Researcher: The target is a carboxypeptidase-like regulatory domain-containing protein from Nocardiopsaceae.

Target sequence: MTAITGTVYDSSGQPVEGVNIQWSSNEDPPVSSHERGSRTIDDGSYRLVLHRGSWDVHGTKDGTGTEVETVVLGADDAVVDLHFP

Starting antibody Fv, numbered sequentially along each chain: VH: QVQLVQSGSELKKPGASVKVSCKASGYTFTSYGINWVRQAPGQGLEWMGWINTYTGTPTYAQGFTGRFVFSLDTSVSTAYLQISSLKAEDTAVYYCARDFVASLGDGPSLHGMDVWGQGTTVTVSS VL: DIQMTQSPSTLSASVGDRVTITCRASQSIYKYLAWYQQKPGKAPKLLIYKASNLLSGVPSRFSGSGSGTEFTLTISSLQPDDFATYYCQQLFTWSTTFGQGTKLEIK

The two are predicted to dock like this:
């Protein structure tokens, strides 16, 4: 299990609280995850723990979403920042 | 065999309440979120919301935050939709549907819904 | 909310025809789109997830393509079992939404 951490920013570059983090396995069929949910806190940061492999990650709030970032999780934790367009 | 079986059709008067059940079998109920979808006669599909079957925490679509309540009884692998103060416009088929991927974040899966209940027709007439 | 518009609303076709149904999103949903088939009196059936991935057991004559805002469902050679209503669904945001549907009728 490896962590993804990062910060979600709005179009002005400001951190955004309360963003729901979503993730999707790049396998076909998609691999299930054990993660129970992740949401940005008051400094805009989040943490997500997943199995090693390839994942797409994005954030959603108020009916909008950030750009999608692809991350390949290995043995080391990853930093993935997300941006609303 | 993975399946969702819903309770039978209901005929109700305006102002009454209804509770639709959705019983899961053949899989670990608390590992997959449950969606509720409405289809009015001759109309398309309308997503009503989703419930986290591990925590019991519901998420409602806009327009379904009032008279609609999602709940669970995990001891019998069953999700419920309760509609209070029924109106004629609530006449529809109501479906429960399971997330395709076992992922219990705070919202529905990104992959759609692979197992659906057979639907429950609720008819509201004066 | 992200709005999903399907075209055409109704399509008449014959067995053996190649059929294409289009779904357009009001903003980019990347590849987070599902296609469903629904026959009268039955629950919808998931055909395709993430725009192009065919669910196990779905006939290979079905295919999906697209990303961003424009998506297509194609049936390469229409069979009698394929006359149904087809829906797309965006799953990029929690306020997931369906298209209005495309009814595929026998000519």
């Amino acid at each position: 299990m490896t962590a993804i951490t990062g910060t979600v920013y709005d179009s002005s570059g400001q951190p955004v609280e309360g963003v729901n983090i979503q993730w999707s396995s790049n396998e076909d069929p998609p691999v299930s995850s054990h993660e129970r949910g992740s949401r940005t806190i008051d400094d805009g940061s989040y943490r997500l723990v997943l199995h090693r492999g390839s994942w797409d990650v994005h954030g959603t709030k108020d009916g909008t979403g950030t750009e999608v970032e692809t991350v390949v999780l290995g043995a080391d934790d990853a930093v993935v920042d997300l941006h609303f367009p | 065999q993975v399946q969702l079986v819903q309770s039978g059709s209901e005929l109700k008067k305006p102002g009454a309440s209804v509770k639709v059940s959705c019983k899961a079998s053949g899989y670990t109920f608390t590992s997959y979120g449950i969606n509720w979808v409405r289809q009015a006669p001759g109309q398309g599909l309308e997503w009503m919301g989703w419930i986290n079957t591990y925590t019991g925490t519901p998420t409602y679509a806009q327009g379904f935050t009032g008279r609609f309540v999602f709940s669970l009884d995990t001891s019998v692998s069953t999700a419920y939709l309760q509609i209070s103060s029924l109106k004629a416009e609530d006449t529809a088929v109501y479906y429960c549907a399971r997330d395709f991927v076992a992922s219990l974040g705070d919202g529905p899966s990104l992959h759609g819904m692979d197992v659906w209940g057979q639907g429950t027709t609720v008819t509201v007439s004066s | 909310d992200i709005q999903m518009t399907q075209s055409p609303s109704t399509l008449s076709a014959s067995v053996g025809d190649r059929v294409t149904i289009t779904c357009r999103a009001s903003q980019s949903i990347y590849k987070y789109l599902a296609w469903y088939q629904q026959k009268p009196g039955k629950a919808p059936k998931l055909l395709i997830y993430k725009a192009s991935n065919l669910l196990s057991g779905v006939p290979s004559r079905f295919s999906g393509s697209g990303s961003g805002t424009e998506f297509t469902l194609t049936i390469s050679s229409l069979q009698p079992d394929d006359f149904a209503t087809y829906y797309c669904q965006q799953l990029f945001t929690w306020s997931t939404t369906f298209g209005q549907g495309t009814k595929l009728e026998i000519k």

Every structure and effect here is predicted, and none comes from measurement.

What does heavy-chain Leu104→His do in CDR-H3?

Modeller: It is predicted to leave binding about the same. Leucine packs on target Arg36, whereas histidine rests on target His34 and hydrogen-bonds to its backbone. One contact seems to substitute for another, and the starting design stays.

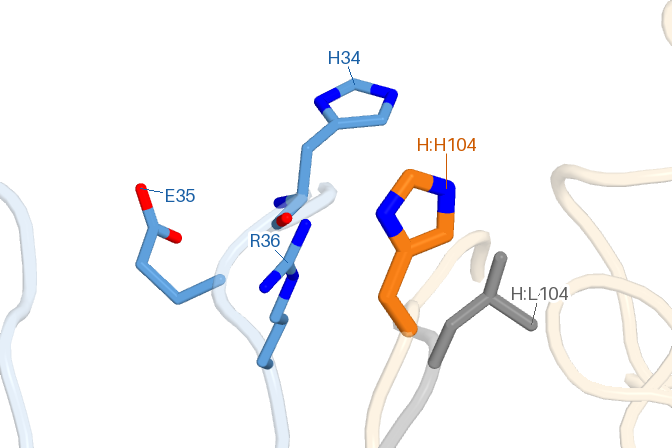
Heavy-chain Leu104→His near target His34, Glu35 and Arg36, with the old side chain gray, the new one orange and target residues blue. Throughout, dashed lines are the polar contacts of just the one model drawn; the discussion ignores those that don't recur across predictions.

Researcher: What about light-chain Phe92→Leu with Thr93→Ile, in CDR-L3?

Modeller: Predicted binding hardly changes, so neither is kept. Leucine retains phenylalanine's packing on target His58 but loses the backbone hydrogen bond to it and the contact with Gly65. Isoleucine gives up threonine's packing on target Gly63 and Thr64. New hydrogen bonds from CDR-H3 may compensate.

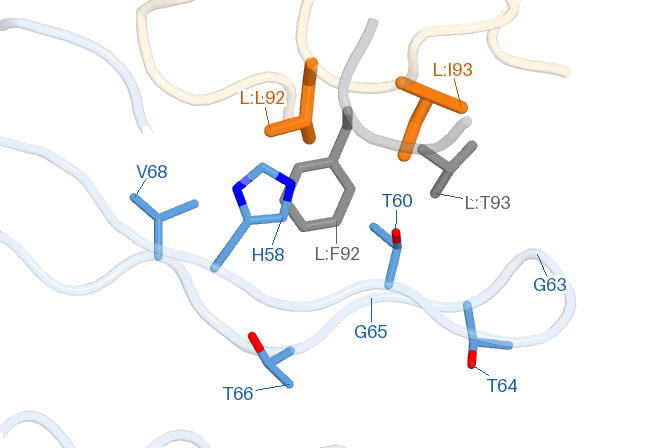
Light-chain Phe92→Leu and Thr93→Ile near target His58, Gly63, Thr64 and Gly65.

Researcher: And light-chain Tyr30→Leu with Tyr49→Met?

Modeller: That pair is predicted to weaken binding sharply and is dropped. Tyr30 in CDR-L1 packs on target Val68, while framework Tyr49 hydrogen-bonds to target Asp28 and packs on Pro30. The new design has no reliably placed complex, so losing either ring, or the Tyr49 hydroxyl, could be responsible.

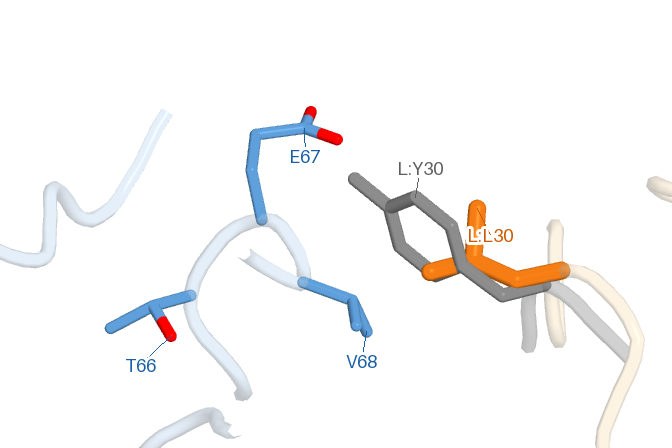
Light-chain Tyr30→Leu near target Thr66, Glu67 and Val68.

Researcher: How does heavy-chain Ala102→Ser fare in CDR-H3?

Modeller: No real change in binding is predicted, and alanine stays. Serine adds packing on target Ser32 and preserves the hydrogen bonds to Ser32 and Ser33. These come from the binder's backbone, which probably explains why either small side chain serves.

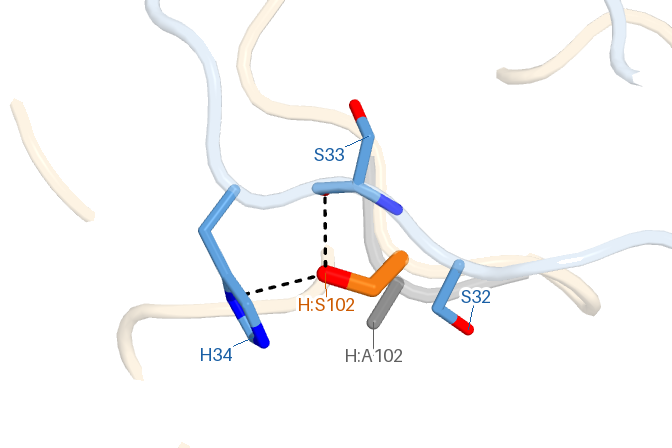
Heavy-chain Ala102→Ser near target Ser32, Ser33 and His34.

Researcher: Suppose light-chain Tyr49→Phe comes with Phe92→Asp?

Modeller: Together they are predicted to impair binding severely, so both are discarded. No dependable binding geometry emerges. Phenylalanine at 49 lacks the hydroxyl that bonds to target Asp28, and aspartate puts a charge where a ring packed on target His58 and Gly65. Either could be costly.

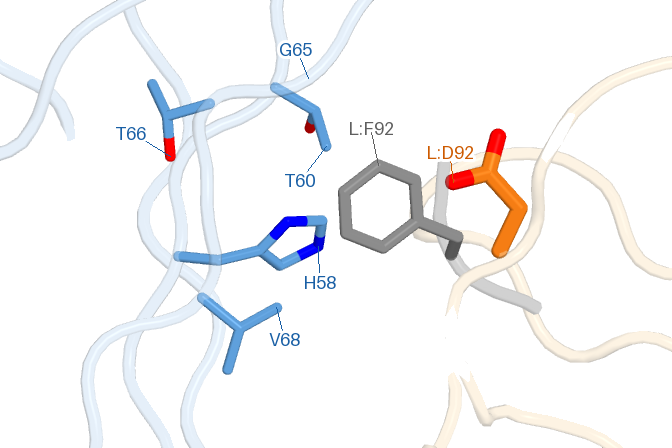
Light-chain Phe92→Asp near target His58, Gly65 and Val68.

Researcher: What happens with heavy-chain Asp106→Trp and light-chain Tyr30→Phe?

Modeller: Predicted binding stays level, and neither is adopted. Asp106 in CDR-H3 only grazes the target, while tryptophan covers target Asn20 and Gly37 through Arg39, hydrogen-bonding to the Ser38 backbone. Phe30 adds target Glu67 to its Val68 contact. Possibly offsetting this, heavy-chain His111 loses its hydrogen bond to target Ser24, and light-chain Trp94 leaves target Asn20 and Gln22.

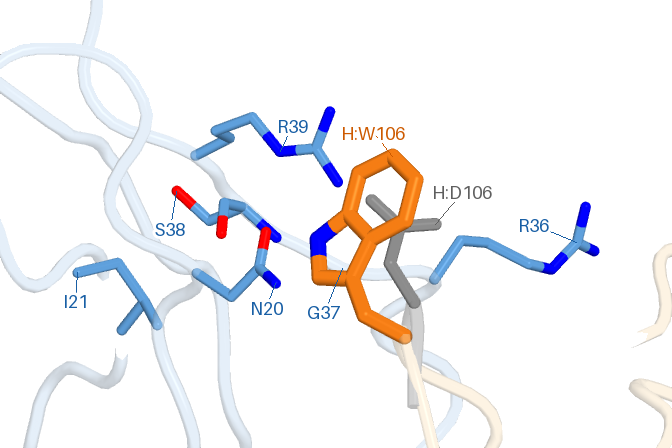
Heavy-chain Asp106→Trp near target Asn20, Gly37, Ser38 and Arg39.

Researcher: What of heavy-chain Pro108→Phe with Leu110→Ile, both in CDR-H3?

Modeller: Binding is predicted to weaken greatly, and the starting design remains. Pro108 just brushes target Gln22, while Leu110 packs on target Gln22, Trp23, Ser24 and His58. Losing proline's rigidity or moving the branch point at 110 might disturb the loop, but the new complex is too uncertain to tell.

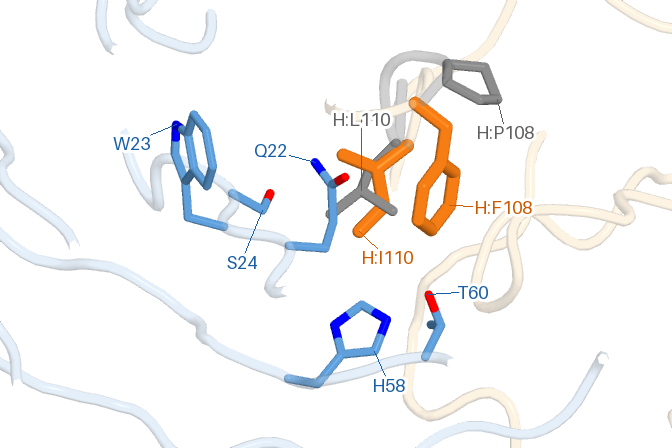
Heavy-chain Pro108→Phe and Leu110→Ile near target Gln22, Trp23, Ser24 and His58.

Researcher: And heavy-chain Asp106→Asn with Leu110→Gln?

Modeller: This pair is predicted to strengthen binding greatly, making it the best design so far. Asparagine, like aspartate, touches the target only lightly, and glutamine's packing narrows to target Ser24. Nearby, heavy-chain Ser103 gains a hydrogen bond to target Trp23, and heavy-chain His111 bonds to the target's Ser25 backbone. Neutral amides may suit this polar surface, though the contacts don't fully explain the gain or say which replacement matters.

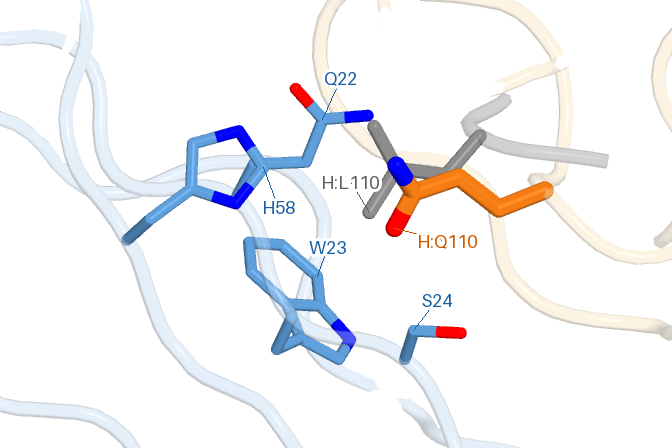
Heavy-chain Leu110→Gln near target Gln22, Trp23, Ser24 and His58.

Researcher: On that background, what does light-chain Tyr32→Phe do in CDR-L1?

Modeller: It is predicted to improve binding and is carried forward. Tyrosine hydrogen-bonds to target Asp56 and packs against it. Phenylalanine gives up that bond, keeps the packing and also reaches target Val68. The hydroxyl may be worth less than letting the ring settle against this hydrophobic neighbour.

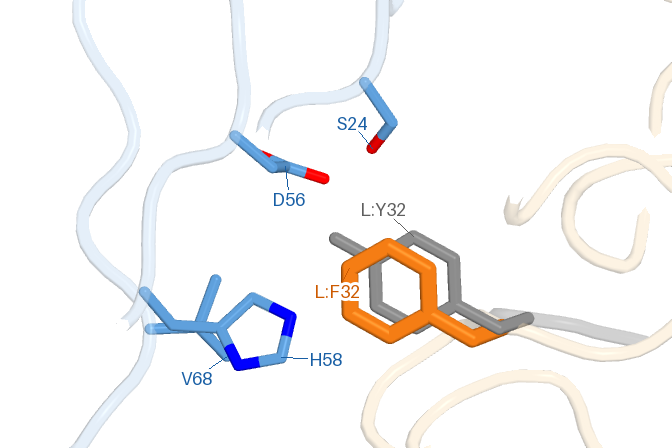
Light-chain Tyr32→Phe near target Asp56, His58 and Val68.

Researcher: How does heavy-chain Leu104→His behave in this design?

Modeller: Predicted binding is essentially unchanged, so leucine stays. Here it merely skims target Glu35, Arg36 and Gly37. Histidine packs on target His34 and Arg36 and hydrogen-bonds to the His34 backbone, but the cost of taking a polar ring out of water may cancel the benefit.

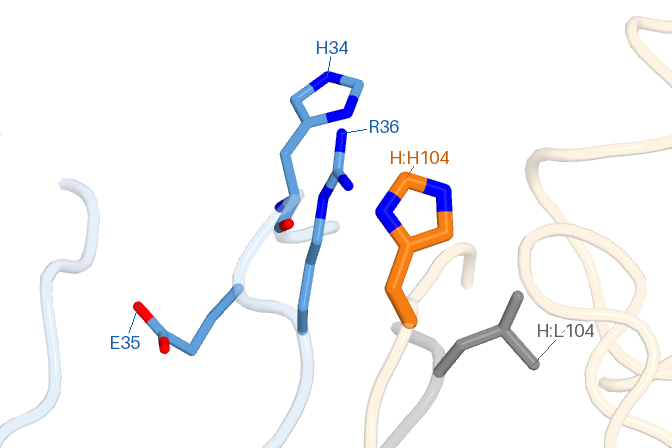
Heavy-chain Leu104→His near target His34, Glu35 and Arg36.

Researcher: What about light-chain Leu55→Gln, in CDR-L2?

Modeller: It makes no appreciable difference to predicted binding and is not kept. Neither side chain has a lasting contact with the target, which probably explains the tolerance.

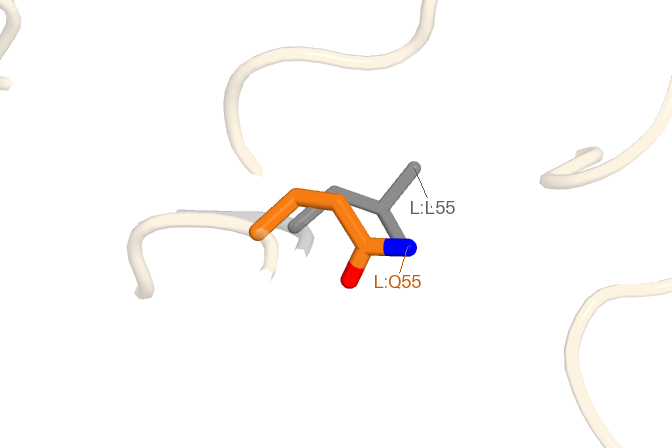
Light-chain Leu55→Gln, with no target residue close enough to be drawn.

Researcher: And light-chain Thr93→Val with Ser95→Pro, in CDR-L3?

Modeller: These replacements are predicted to strengthen binding, and both join the best design so far. Thr93 has no steady target contact in this background, whereas the similarly shaped but nonpolar valine packs on target Gly63 and Thr64. Neither serine nor proline at 95 engages the target, but proline may stiffen the loop. Light-chain Phe92 also regains its backbone hydrogen bond to target His58. The credit cannot be divided between the replacements.

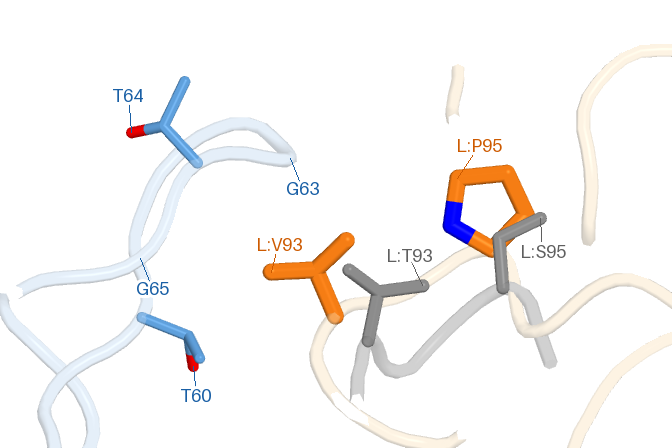
Light-chain Thr93→Val and Ser95→Pro near target Thr60, Gly63, Thr64 and Gly65.

Researcher: What follows from heavy-chain Tyr32→Ile with Ala102→Asn?

Modeller: Binding is predicted to stay much as it is, and neither is retained. Tyr32 in CDR-H1 scarcely reaches target Ser32, so isoleucine has little to lose by making no steady contact. Asn102 packs on target Ser32 and hydrogen-bonds to the Ser33 backbone, apparently standing in for alanine's backbone bonds.

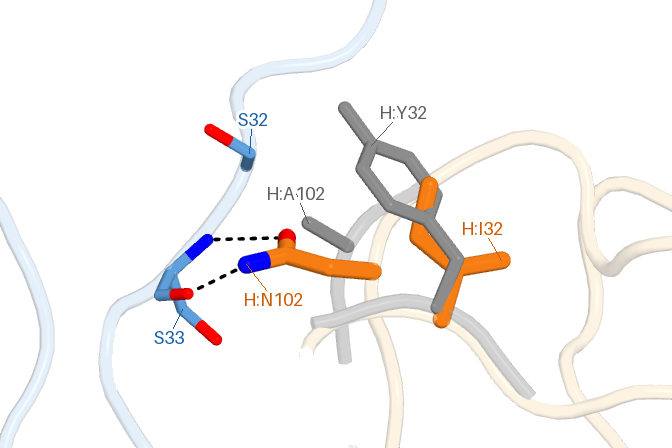
Heavy-chain Tyr32→Ile and Ala102→Asn near target Ser32 and Ser33.

Researcher: How about heavy-chain Leu104→Phe with light-chain Phe32→Tyr?

Modeller: The combination is predicted to impair binding substantially and is dropped. Phe104 keeps leucine's contacts with target Arg36 and Gly37 and adds His34. Tyr32 recovers its hydrogen bond to target Asp56 but stops packing on Asp56 and His58, retaining Val68. Heavy-chain Gln110 also leaves target Ser24, and heavy-chain Ser103 loses its bond to target Trp23. The earlier result at light-chain 32 casts suspicion on tyrosine, though Phe104 may contribute.

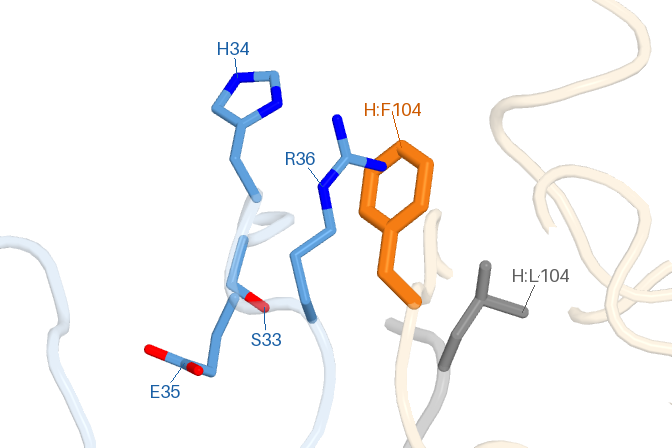
Heavy-chain Leu104→Phe near target His34, Glu35 and Arg36.

Researcher: And heavy-chain Asn106→Phe?

Modeller: Little change in binding is predicted, so asparagine stays. Its backbone hydrogen bond to target Asn20 gives way to ring packing on target Asn20 and Gly37 through Arg39. Meanwhile heavy-chain Val101 and Ala102 lose contacts with target Ser32, and heavy-chain Leu104 stops packing on target Arg36. The loop seems to trade contacts without a net gain.

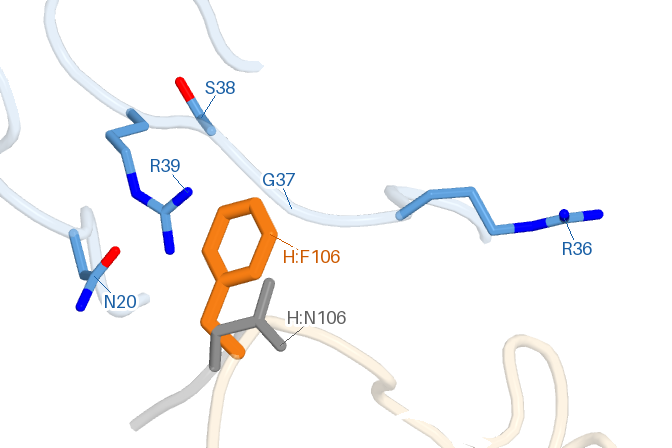
Heavy-chain Asn106→Phe near target Asn20, Gly37, Ser38 and Arg39.

Researcher: Which design is best overall?

Modeller: The one carrying heavy-chain Asp106→Asn and Leu110→Gln with light-chain Tyr32→Phe, Thr93→Val and Ser95→Pro. It is predicted to bind far more strongly than the start, with a confidently modelled interface.

Its sequence: VH: QVQLVQSGSELKKPGASVKVSCKASGYTFTSYGINWVRQAPGQGLEWMGWINTYTGTPTYAQGFTGRFVFSLDTSVSTAYLQISSLKAEDTAVYYCARDFVASLGNGPSQHGMDVWGQGTTVTVSS VL: DIQMTQSPSTLSASVGDRVTITCRASQSIYKFLAWYQQKPGKAPKLLIYKASNLLSGVPSRFSGSGSGTEFTLTISSLQPDDFATYYCQQLFVWPTTFGQGTKLEIK

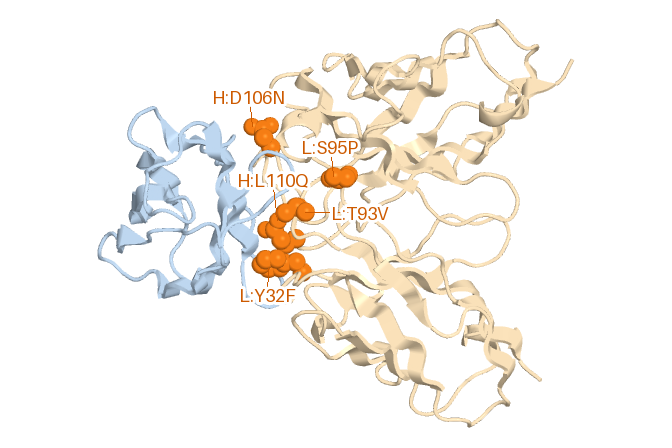
The whole final complex, with the target pale blue, the binder pale orange and side chains that differ from the start as orange spheres.

Researcher: What does this target want from a binder?

Modeller: The predictions favor a CDR-H3 that hydrogen-bonds along the target's polar surface. Heavy-chain 102 and 104 through 106 use their backbones to reach target Ser32, Ser33, Gly37, Gln22 and Asn20, while heavy-chain Ser103, Gln110 and His111 engage target Trp23, Ser24 and Ser25. Neutral amides at heavy-chain 106 and 110 are favored as a pair. Heavy-chain Phe100 and Val101 supply hydrophobic packing on target Pro30, and heavy-chain Tyr54 and Leu104 cover target Arg36.

In the light chain, the predictions favor rings at 30, 32 and 92 around target His58 and Val68, with phenylalanine over tyrosine at 32, and Val93 together with Pro95. Light-chain Lys31 and Lys50 provide positive charge for target Asp56, and light-chain Tyr49 spans target Asp28 and Pro30.

They argue against replacing light-chain Tyr49, using light-chain Leu30 or Asp92, or introducing heavy-chain Phe104, Phe108 or Ile110, although each of those warnings comes from paired replacements. Large aromatics at heavy-chain 106 or histidine at 104 bring new contacts but no predicted advantage.